# A minibinder against an actinomycete metal-dependent hydrolase

We begin with a 68-residue minibinder that lays its fourth strand alongside a strand of its target, a metal-dependent hydrolase from unclassified Actinomycetes. Every structure and binding outcome here is a computer prediction, and none comes from an experiment.

Target: MSSQQPPKIEIRRSKRRRRTVSAYRDGETVVILMPASTPRSQEQEIVDEMVQRLDRTDPRQKPSDEALLERAQFLASKYLQTTLDPFSIRWVTNQQSRWGSCTPADRSIRISHRLQPMPQFVVDYVVLHELAHLLVPDHSADFKGLMDRYPQSVRAQGYLEGWAAAKG

Starting design: QIYFNSENSLVYLLEKLGVEYLRFTLFDEEKEETIYQISAEVNGREVVQLSTDPDFESDFADLIKELQ

Here is the predicted structure of the unmutated complex.
């Protein structure tokens, strides 16, 4: 059952922490662990930031699929320079071996939630990659030509390769 | 130095527990500071940590041990 109420906040101060803030969700409570030395005037800002970052990683509260669709439409216009027939795109939590996938027959795209903490240029790259499959289903020269329009392609690939290597 | 490379490092702990995690380093250009971010799910609980301390992994390891 979805809840629209703000979470209960439990703040724990620790003398062992110097410059580290942590947060985790425990039922309806968000527990924030921060340095004992944290000024009281900064407390609310820290709480707000940690709650926001927890929400971005919460698979039960997907970052907006509507916002993802708006972003995808923007990227298609900017880099693919075409009007796409209707398609669907959503965040998914059950995709371990791929950052994204496209099913061209039903024009549906799935983007792994694991991308959510990554820089926008990486997320954009994966979204564009899947959008390009709506136009060119294989990795032919035509597909590579589409992806070359995105100037951050090589940088995003390197980031993802580095992320995957750290997992090992 | 031992905090980064000990056999009880964060990587070893998370692999032993089978915990999938996301880790990356941010640079805050305004403050000229490096920020270390770790996110994970431990026993059904989502966890996030931000730190500007290079020894950030020990704080996260302690938290993970208490949440398991």

The binder's Glu46, Val48, Leu50 and Thr52 pair, backbone to backbone, with the target's Arg25, Ala23, Val21 and Arg19. On one side, the binder's Val48 and Leu50 meet a target helix carrying Met50, Arg53 and Leu54. On the other, the binder's helix reaches the target's Arg16, Thr20 and Tyr24. Each candidate adds mutations to the best design so far, which we call the parent.

## Phe4 to Tyr, Ser6 to Asp

These mutations add a hydroxyl and a negative charge at binder loop positions with no lasting target contact. The prediction is essentially unchanged, so we keep the parent. The binder shifts and its Ser39 meets the target's Thr57, but neither new side chain engages.

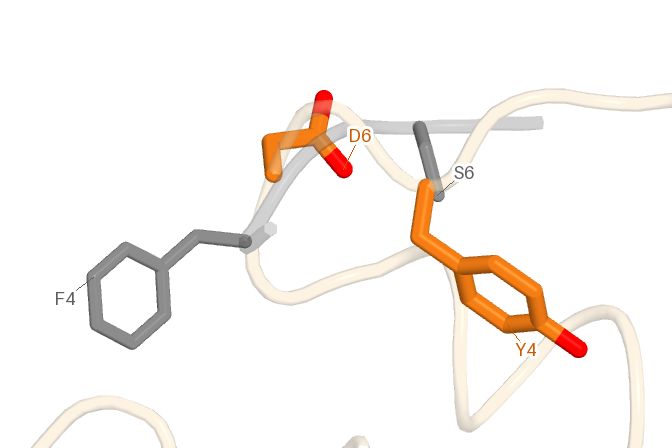
Phe4 to Tyr and Ser6 to Asp, with old side chains gray and new ones orange; target residues, otherwise blue, are too distant to appear. Here and below, any dashes link polar atoms that lie close in one sampled model; a bond that most other predictions lack is treated as absent in the text.

## Leu22 to Ile, Val47 to Ala

In the binder, second-strand Leu22 has no stable partner, while fourth-strand Val47 rests against the target's Tyr24. The result is about a tie, and the parent stays. In a shifted pose, the smaller alanine still reaches that ring, which may explain the tolerance.

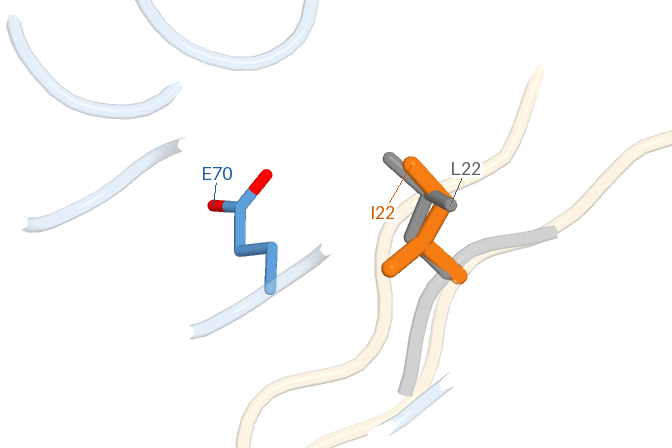
Leu22 to Ile, with the target's Glu70.

## Leu63 to Gln, Leu67 to Tyr

Both leucines project from the binder's helix onto the target's Tyr24. Replacing them brings a large predicted loss, and the binder can no longer be placed reliably. A polar amide and a bulky phenol may suit this aromatic patch poorly, though we cannot separate their effects.

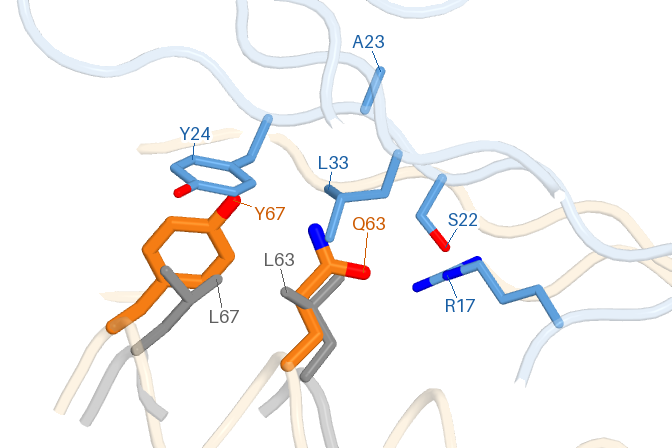
Leu63 to Gln and Leu67 to Tyr, overlaid on the parent's pose beside the target's Tyr24 and Leu33.

## Glu46 to Tyr, Asp59 to Asn

The binder's Glu46 pairs with the backbone of the target's Arg25, and its helix residue Asp59 hydrogen-bonds to the target's Thr20. This candidate is favored by the calculation and becomes the parent.

Tyr46 trades the backbone pairing for packing against the target's Thr57, Asp58 and Pro59, plus a hydrogen bond to the Thr57 backbone. Asn59 keeps the old contacts and adds the target's Arg17 and Arg16 backbone. The ring's broad surface plausibly helps, but either mutation could contribute.

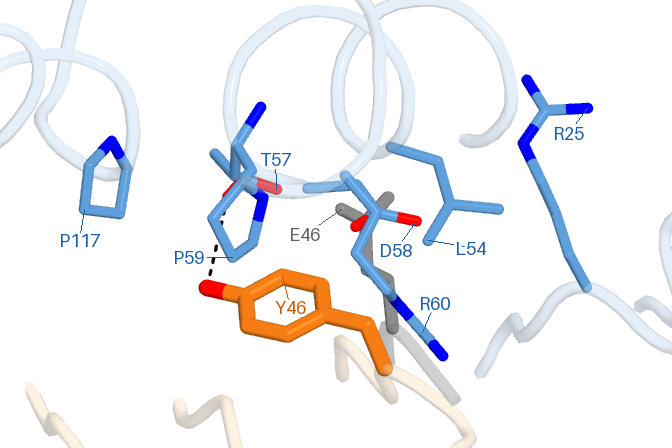
Glu46 to Tyr, with the target's Arg25, Thr57, Asp58 and Pro59.

## Arg45 to Ile, Asp62 to Glu

Arg45, on the binder's fourth strand, touches the target's Tyr24 and forms a salt bridge with its Asp26. The binder's helix residue Asp62 pairs with the target's Arg16. We get a predicted gain, and both mutations carry forward.

Ile45 retains the ring contact and Glu62 its salt bridge, while the binder's Glu66 loses the target's Arg12. A compact hydrophobe may suit the ring better, or the longer acid may reach more comfortably; the contacts alone do not settle it.

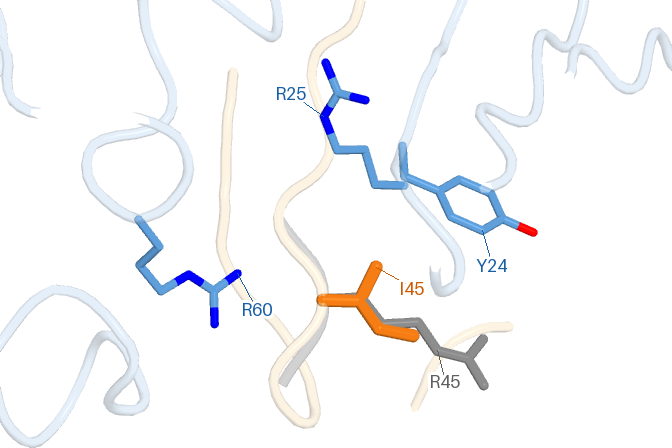
Arg45 to Ile, with the target's Tyr24, Arg25 and Arg60.

## Ile45 to Arg, Tyr46 to Gln, Pro54 to Ser, Asn59 to Asp

The binder's Ile45 and Tyr46 lie against the target's Tyr24 and Thr57 region, respectively. Its loop residue Pro54 grazes the target's Arg19, and its Asn59 meets the target's Arg16, Arg17 and Thr20. The calculation disfavors this set. The pose moves, Arg45 pairs with the target's Asp26, Gln46 only skims the surface, Ser54 is free, and Asp59 keeps just the threonine. Reduced packing is one likely cost.

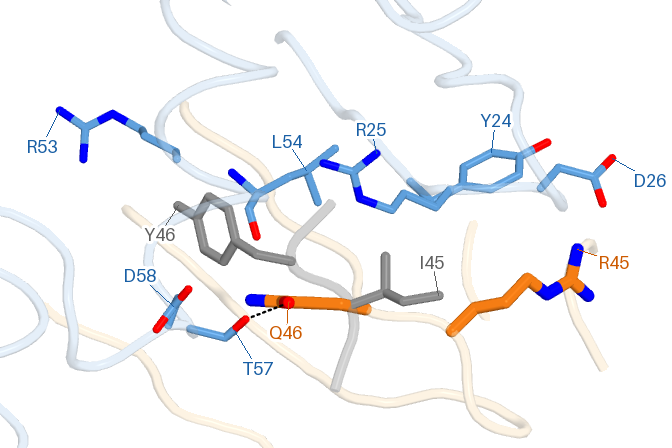
Tyr46 to Gln and Ile45 to Arg, with the target's Tyr24, Asp26 and Thr57.

## Ile45 to Val, Asp53 to Glu, Phe56 to Ala, Glu66 to Asp

Here the binder's Ile45 and loop residue Asp53 touch the target's Tyr24 and Arg19, while its helix residues Phe56 and Glu66 brush the target's Thr20 and Arg12. The predicted loss is large. Val45 and Glu53 keep their partners, but the binder's Glu41 and Gly44 release the target's Arg60. Removing the phenylalanine ring might also loosen the binder's own core.

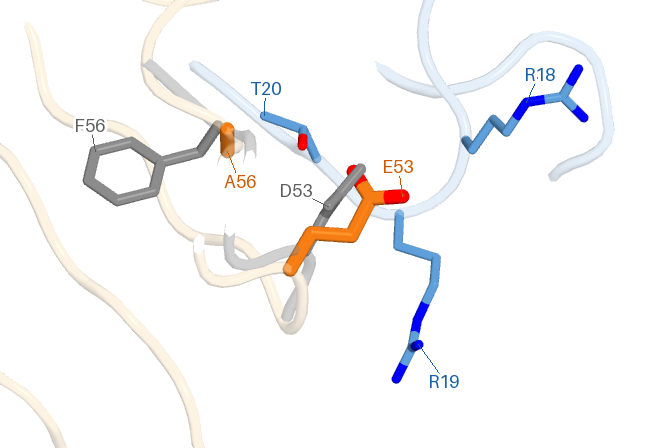
Asp53 to Glu and Phe56 to Ala, with the target's Arg18, Arg19 and Thr20.

## Val48 to Asn, Leu67 to Ile

Val48, midway along the binder's pairing strand, bonds to the target's Ala23 backbone and leans on its Leu54. The binder's Leu67 touches the target's Tyr24. This pair is strongly disfavored by the calculation.

All those contacts survive, and Asn48 even adds a hydrogen bond to the target's Thr57. Burying an amide against leucine may cost more than that bond returns, and isoleucine is generally less suited to a helix than leucine.

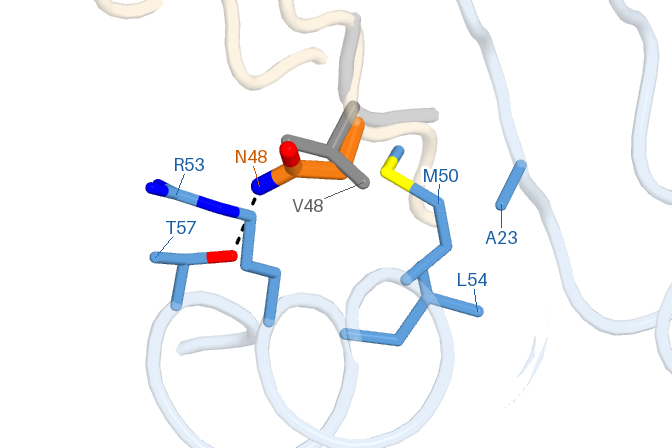
Val48 to Asn, with the target's Ala23, Leu54 and Thr57.

## Ser51 to Gln, Thr52 to Trp

At the end of the binder's pairing strand, Ser51 and Thr52 both hydrogen-bond to the target's Arg19, and the serine also bonds to the target's Thr20. Enlarging them gives a predicted loss. Gln51 finds other bonds to the same residues, but Trp52 loses the backbone pairing, and the binder's Asn59 leaves the target's Thr20. Small hydroxyl side chains probably fit this corner better.

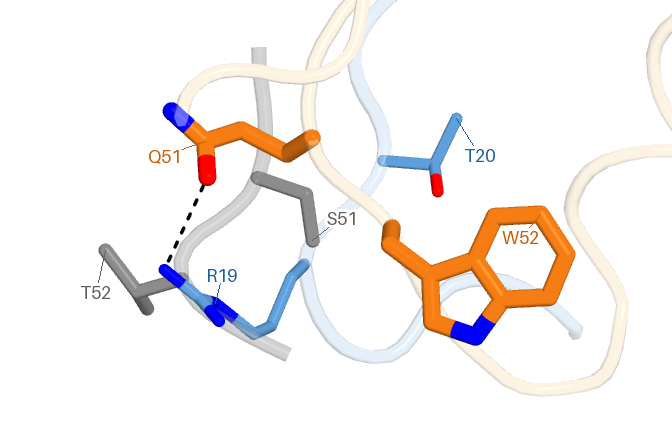
Ser51 to Gln and Thr52 to Trp, with the target's Arg19 and Thr20.

## Gln37 to Glu, Tyr46 to Gln

Gln37, on the binder's third strand, hydrogen-bonds to the target's Arg53; the binder's Tyr46 covers the target's Leu54, Thr57 and Asp58. The candidate is disfavored by the calculation. Glu37 turns its bond into a salt bridge and Gln46 touches the target's Thr57 and Pro59, but links to the target's Arg60 disappear. The new charge pair apparently cannot make up for losing the ring and those links.

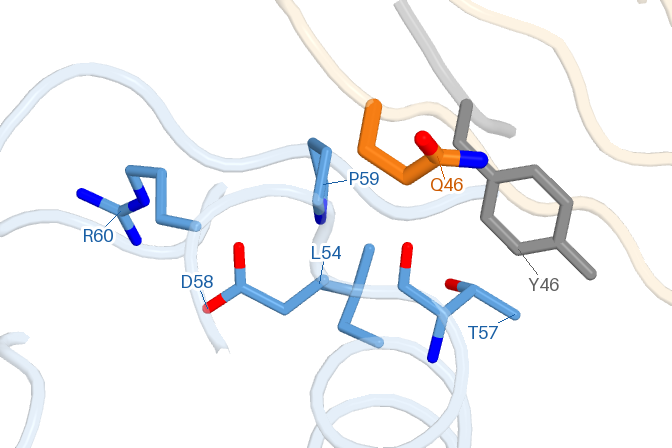
Tyr46 to Gln, with the target's Thr57, Pro59 and Arg60.

## Lys16 to Leu, Gln49 to Met

The binder's first-strand Lys16 has no regular target partner. Its Gln49 lies across the target's Thr20 and Ser22, hydrogen-bonding to the serine. A large predicted loss follows, with no dependable placement of the binder. Methionine lacks the amide that made that bond, a possible cause that this pair does not isolate.

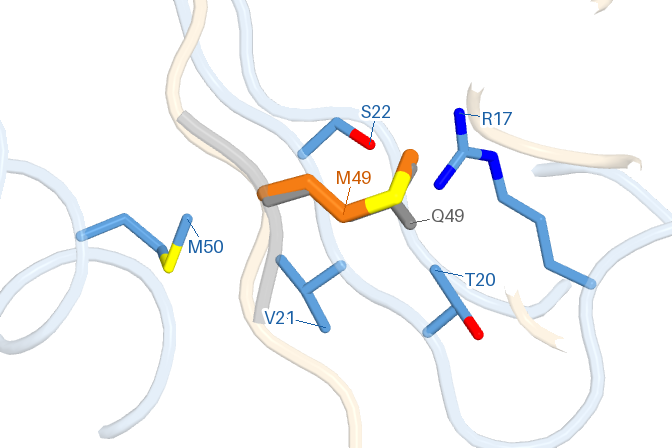
Gln49 to Met, overlaid on the parent's pose beside the target's Thr20 and Ser22.

## Val19 to Gln, Glu41 to Gln

Val19, on the binder's second strand, makes no sustained target contact, while Glu41, on its third, forms a salt bridge with the target's Arg60. The calculation strongly disfavors the two glutamines and leaves the pose uncertain. Neutralizing the acid would remove the charge pair, and replacing the valine may unsettle the binder's sheet.

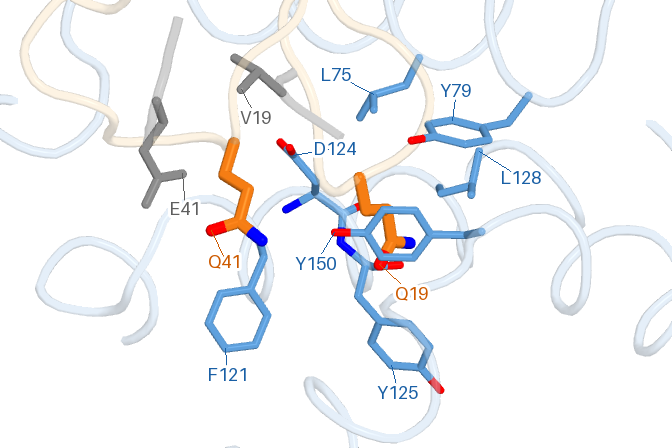
Glu41 to Gln and Val19 to Gln, overlaid on the parent's pose, with the target's Tyr79, Phe121 and Tyr125.

## Tyr21 to Phe, Glu41 to Gln

The same mutation of the acid facing the target's Arg60 now accompanies one at the binder's Tyr21, a second-strand residue without a stable target contact. The result is a predicted loss. The binder moves, Gln41 merely grazes the target's Pro59, and the binder's Gly44 also loses the arginine. Both candidates with Gln41 suggest that the charge matters in this parent.

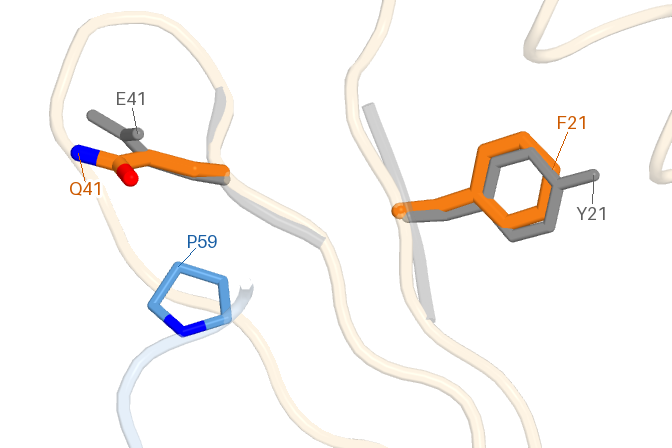
Glu41 to Gln and Tyr21 to Phe, with the target's Pro59.

## Glu20 to Asp, Leu50 to Phe, Thr52 to Lys, Leu67 to Met

The binder's second-strand Glu20 is unengaged. Its Leu50 sits against the target's Met50 and Arg53, its Thr52 bonds to the target's Arg19, and its Leu67 meets the target's Tyr24. Together the mutations produce a large predicted loss.

The main packing and strand pairing persist, but some bonds to the target's Arg19 and the links to its Arg60 vanish. Phenylalanine may crowd the interface, and lysine brings positive charge to an arginine-rich loop.

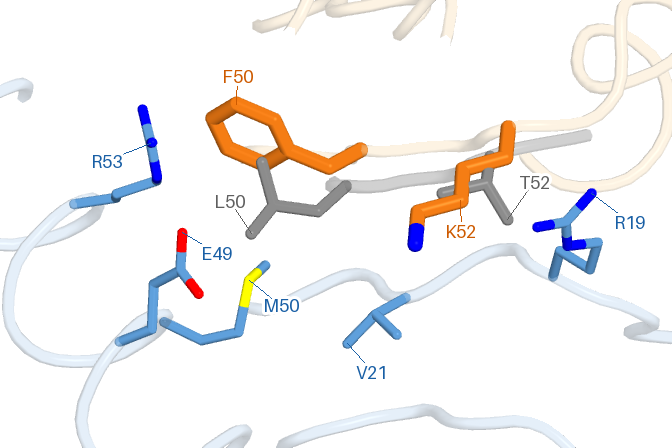
Leu50 to Phe and Thr52 to Lys, with the target's Arg19, Met50 and Arg53.

## Ile2 to Tyr, Lys16 to Leu, Ser39 to Thr, Asn59 to Asp

The binder's loop residue Ile2 and strand residues Lys16 and Ser39 have no persistent target contacts; its Asn59 meets the target's Arg16, Arg17 and Thr20. This combination yields a predicted gain, and all four mutations enter the parent.

Tyr2 and Leu16 remain unengaged, Thr39 packs against the target's Thr57, and Asp59 keeps only the target's Thr20. As the pose shifts, the binder's Leu13 and Glu20 reach the target's Lys78, through packing and a salt bridge. This wider footprint may explain the gain, though no single mutation can claim it.

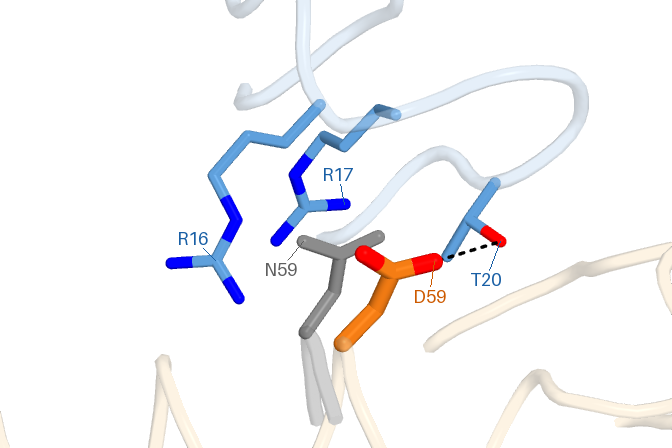
Asn59 to Asp, with the target's Arg16, Arg17 and Thr20.

## Tyr2 to Phe, Phe4 to Trp, Phe24 to Thr, Gln49 to Trp

In this parent, Tyr2 is free, Phe4 rests on the target's Gln73, Thr83 and Pro86, and second-strand Phe24 brushes that glutamine. The binder's Gln49 spans the target's Thr20 and Ser22. The candidate is heavily disfavored by the calculation.

Trp49 keeps only the serine, none of the other new residues engages, and the displaced binder loses the target's Phe74 and Lys78. Giving up this second patch probably contributes.

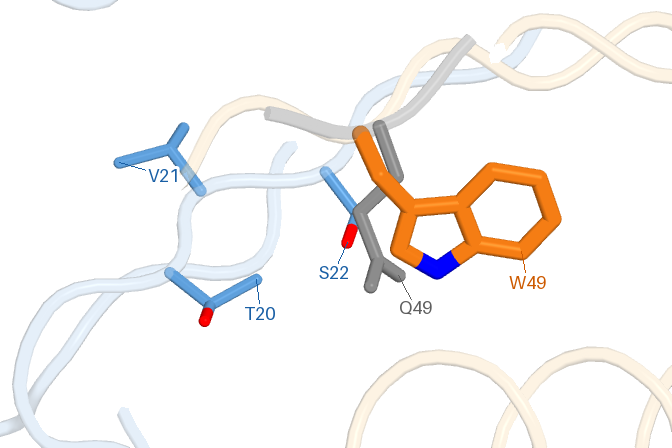
Gln49 to Trp, with the target's Thr20, Val21 and Ser22.

## Glu41 to Asp, Ser58 to Asp

Neither the binder's Glu41 nor its helix residue Ser58 holds a target contact in the present pose. We see a large predicted loss, with no trustworthy bound arrangement. The contacts do not explain it, although aspartate is often a poor fit within strands and helices.

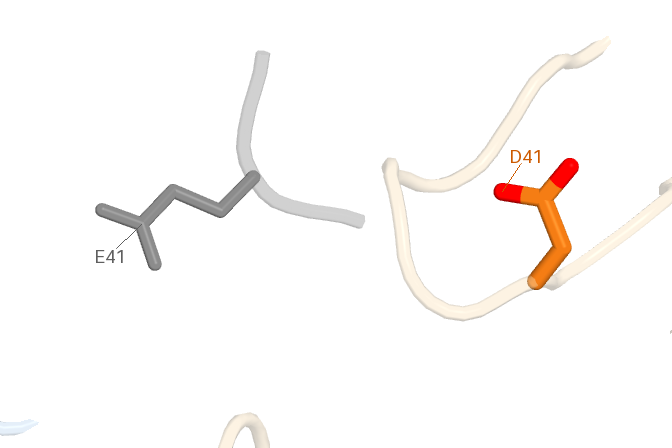
Glu41 to Asp, overlaid on the parent's pose, with no target residue near enough to show.

## Val47 to Ile, Thr52 to Trp

The binder's Val47 lightly touches the target's Ala23, Tyr24 and Leu54, and its Thr52 bonds to the target's Arg19 through both backbone and side chain. The calculation disfavors this pair, so the parent stays. Ile47 remains marginal, while Trp52 keeps the backbone pairing but replaces the side-chain bond with packing. That exchange may matter, as may a shift that separates the binder's Leu13 from the target's Lys78.

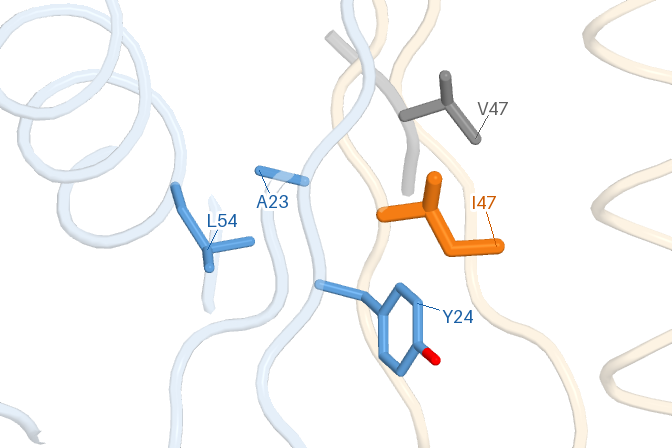
Val47 to Ile, with the target's Ala23, Tyr24 and Leu54.

## The resulting design and what the target wants

The best design carries Ile2 to Tyr, Lys16 to Leu, Ser39 to Thr, Arg45 to Ile, Glu46 to Tyr and Asp62 to Glu, with position 59 back at aspartate. It shows a large predicted gain over the start and a confidently modelled interface.

Final design: QYYFNSENSLVYLLELLGVEYLRFTLFDEEKEETIYQITAEVNGIYVVQLSTDPDFESDFAELIKELQ

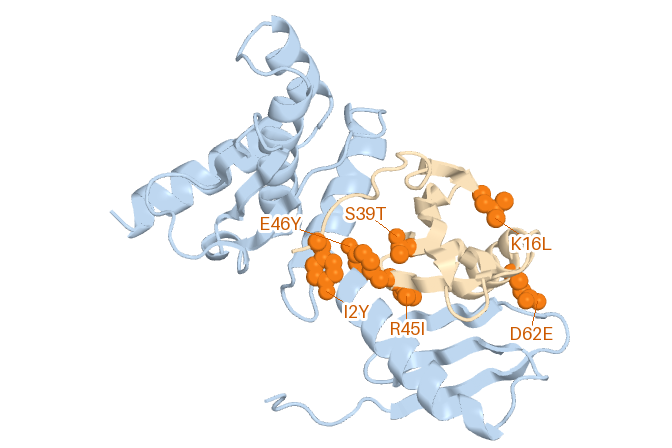
The final complex, with the target pale blue, the binder pale orange and side chains that differ from the start as orange spheres.

The predictions favor a binder strand whose positions 48, 50 and 52 pair with the target's Ala23, Val21 and Arg19. Along it, they favor aliphatic Val48 and Leu50 facing the target's helix, the Gln49 amide at the target's Ser22, and small hydroxyl residues at 51 and 52.

Around that strand, the favored binder places an aromatic Tyr46 over the target's Thr57 to Arg60, and hydrophobic residues at 45, 63 and 67 around the target's Tyr24. Its Gln37 and Asp59 hydrogen-bond to the target's Arg53 and Thr20, and its glutamates at 20, 62 and 66 meet the target's Lys78, Arg16 and Arg12. Its Phe4, Leu13 and Leu22 cover a second patch, around the target's Gln73 to Lys78.

Because the mutations come in groups, the cautions are inferences. The calculation disfavors candidates with polar residues at binder positions 48 or 63, glutamine at 46, bulkier side chains at 50 through 52, or the tested replacements for Gln49 and Glu41. An added hydrogen bond or salt bridge does not by itself bring a predicted gain.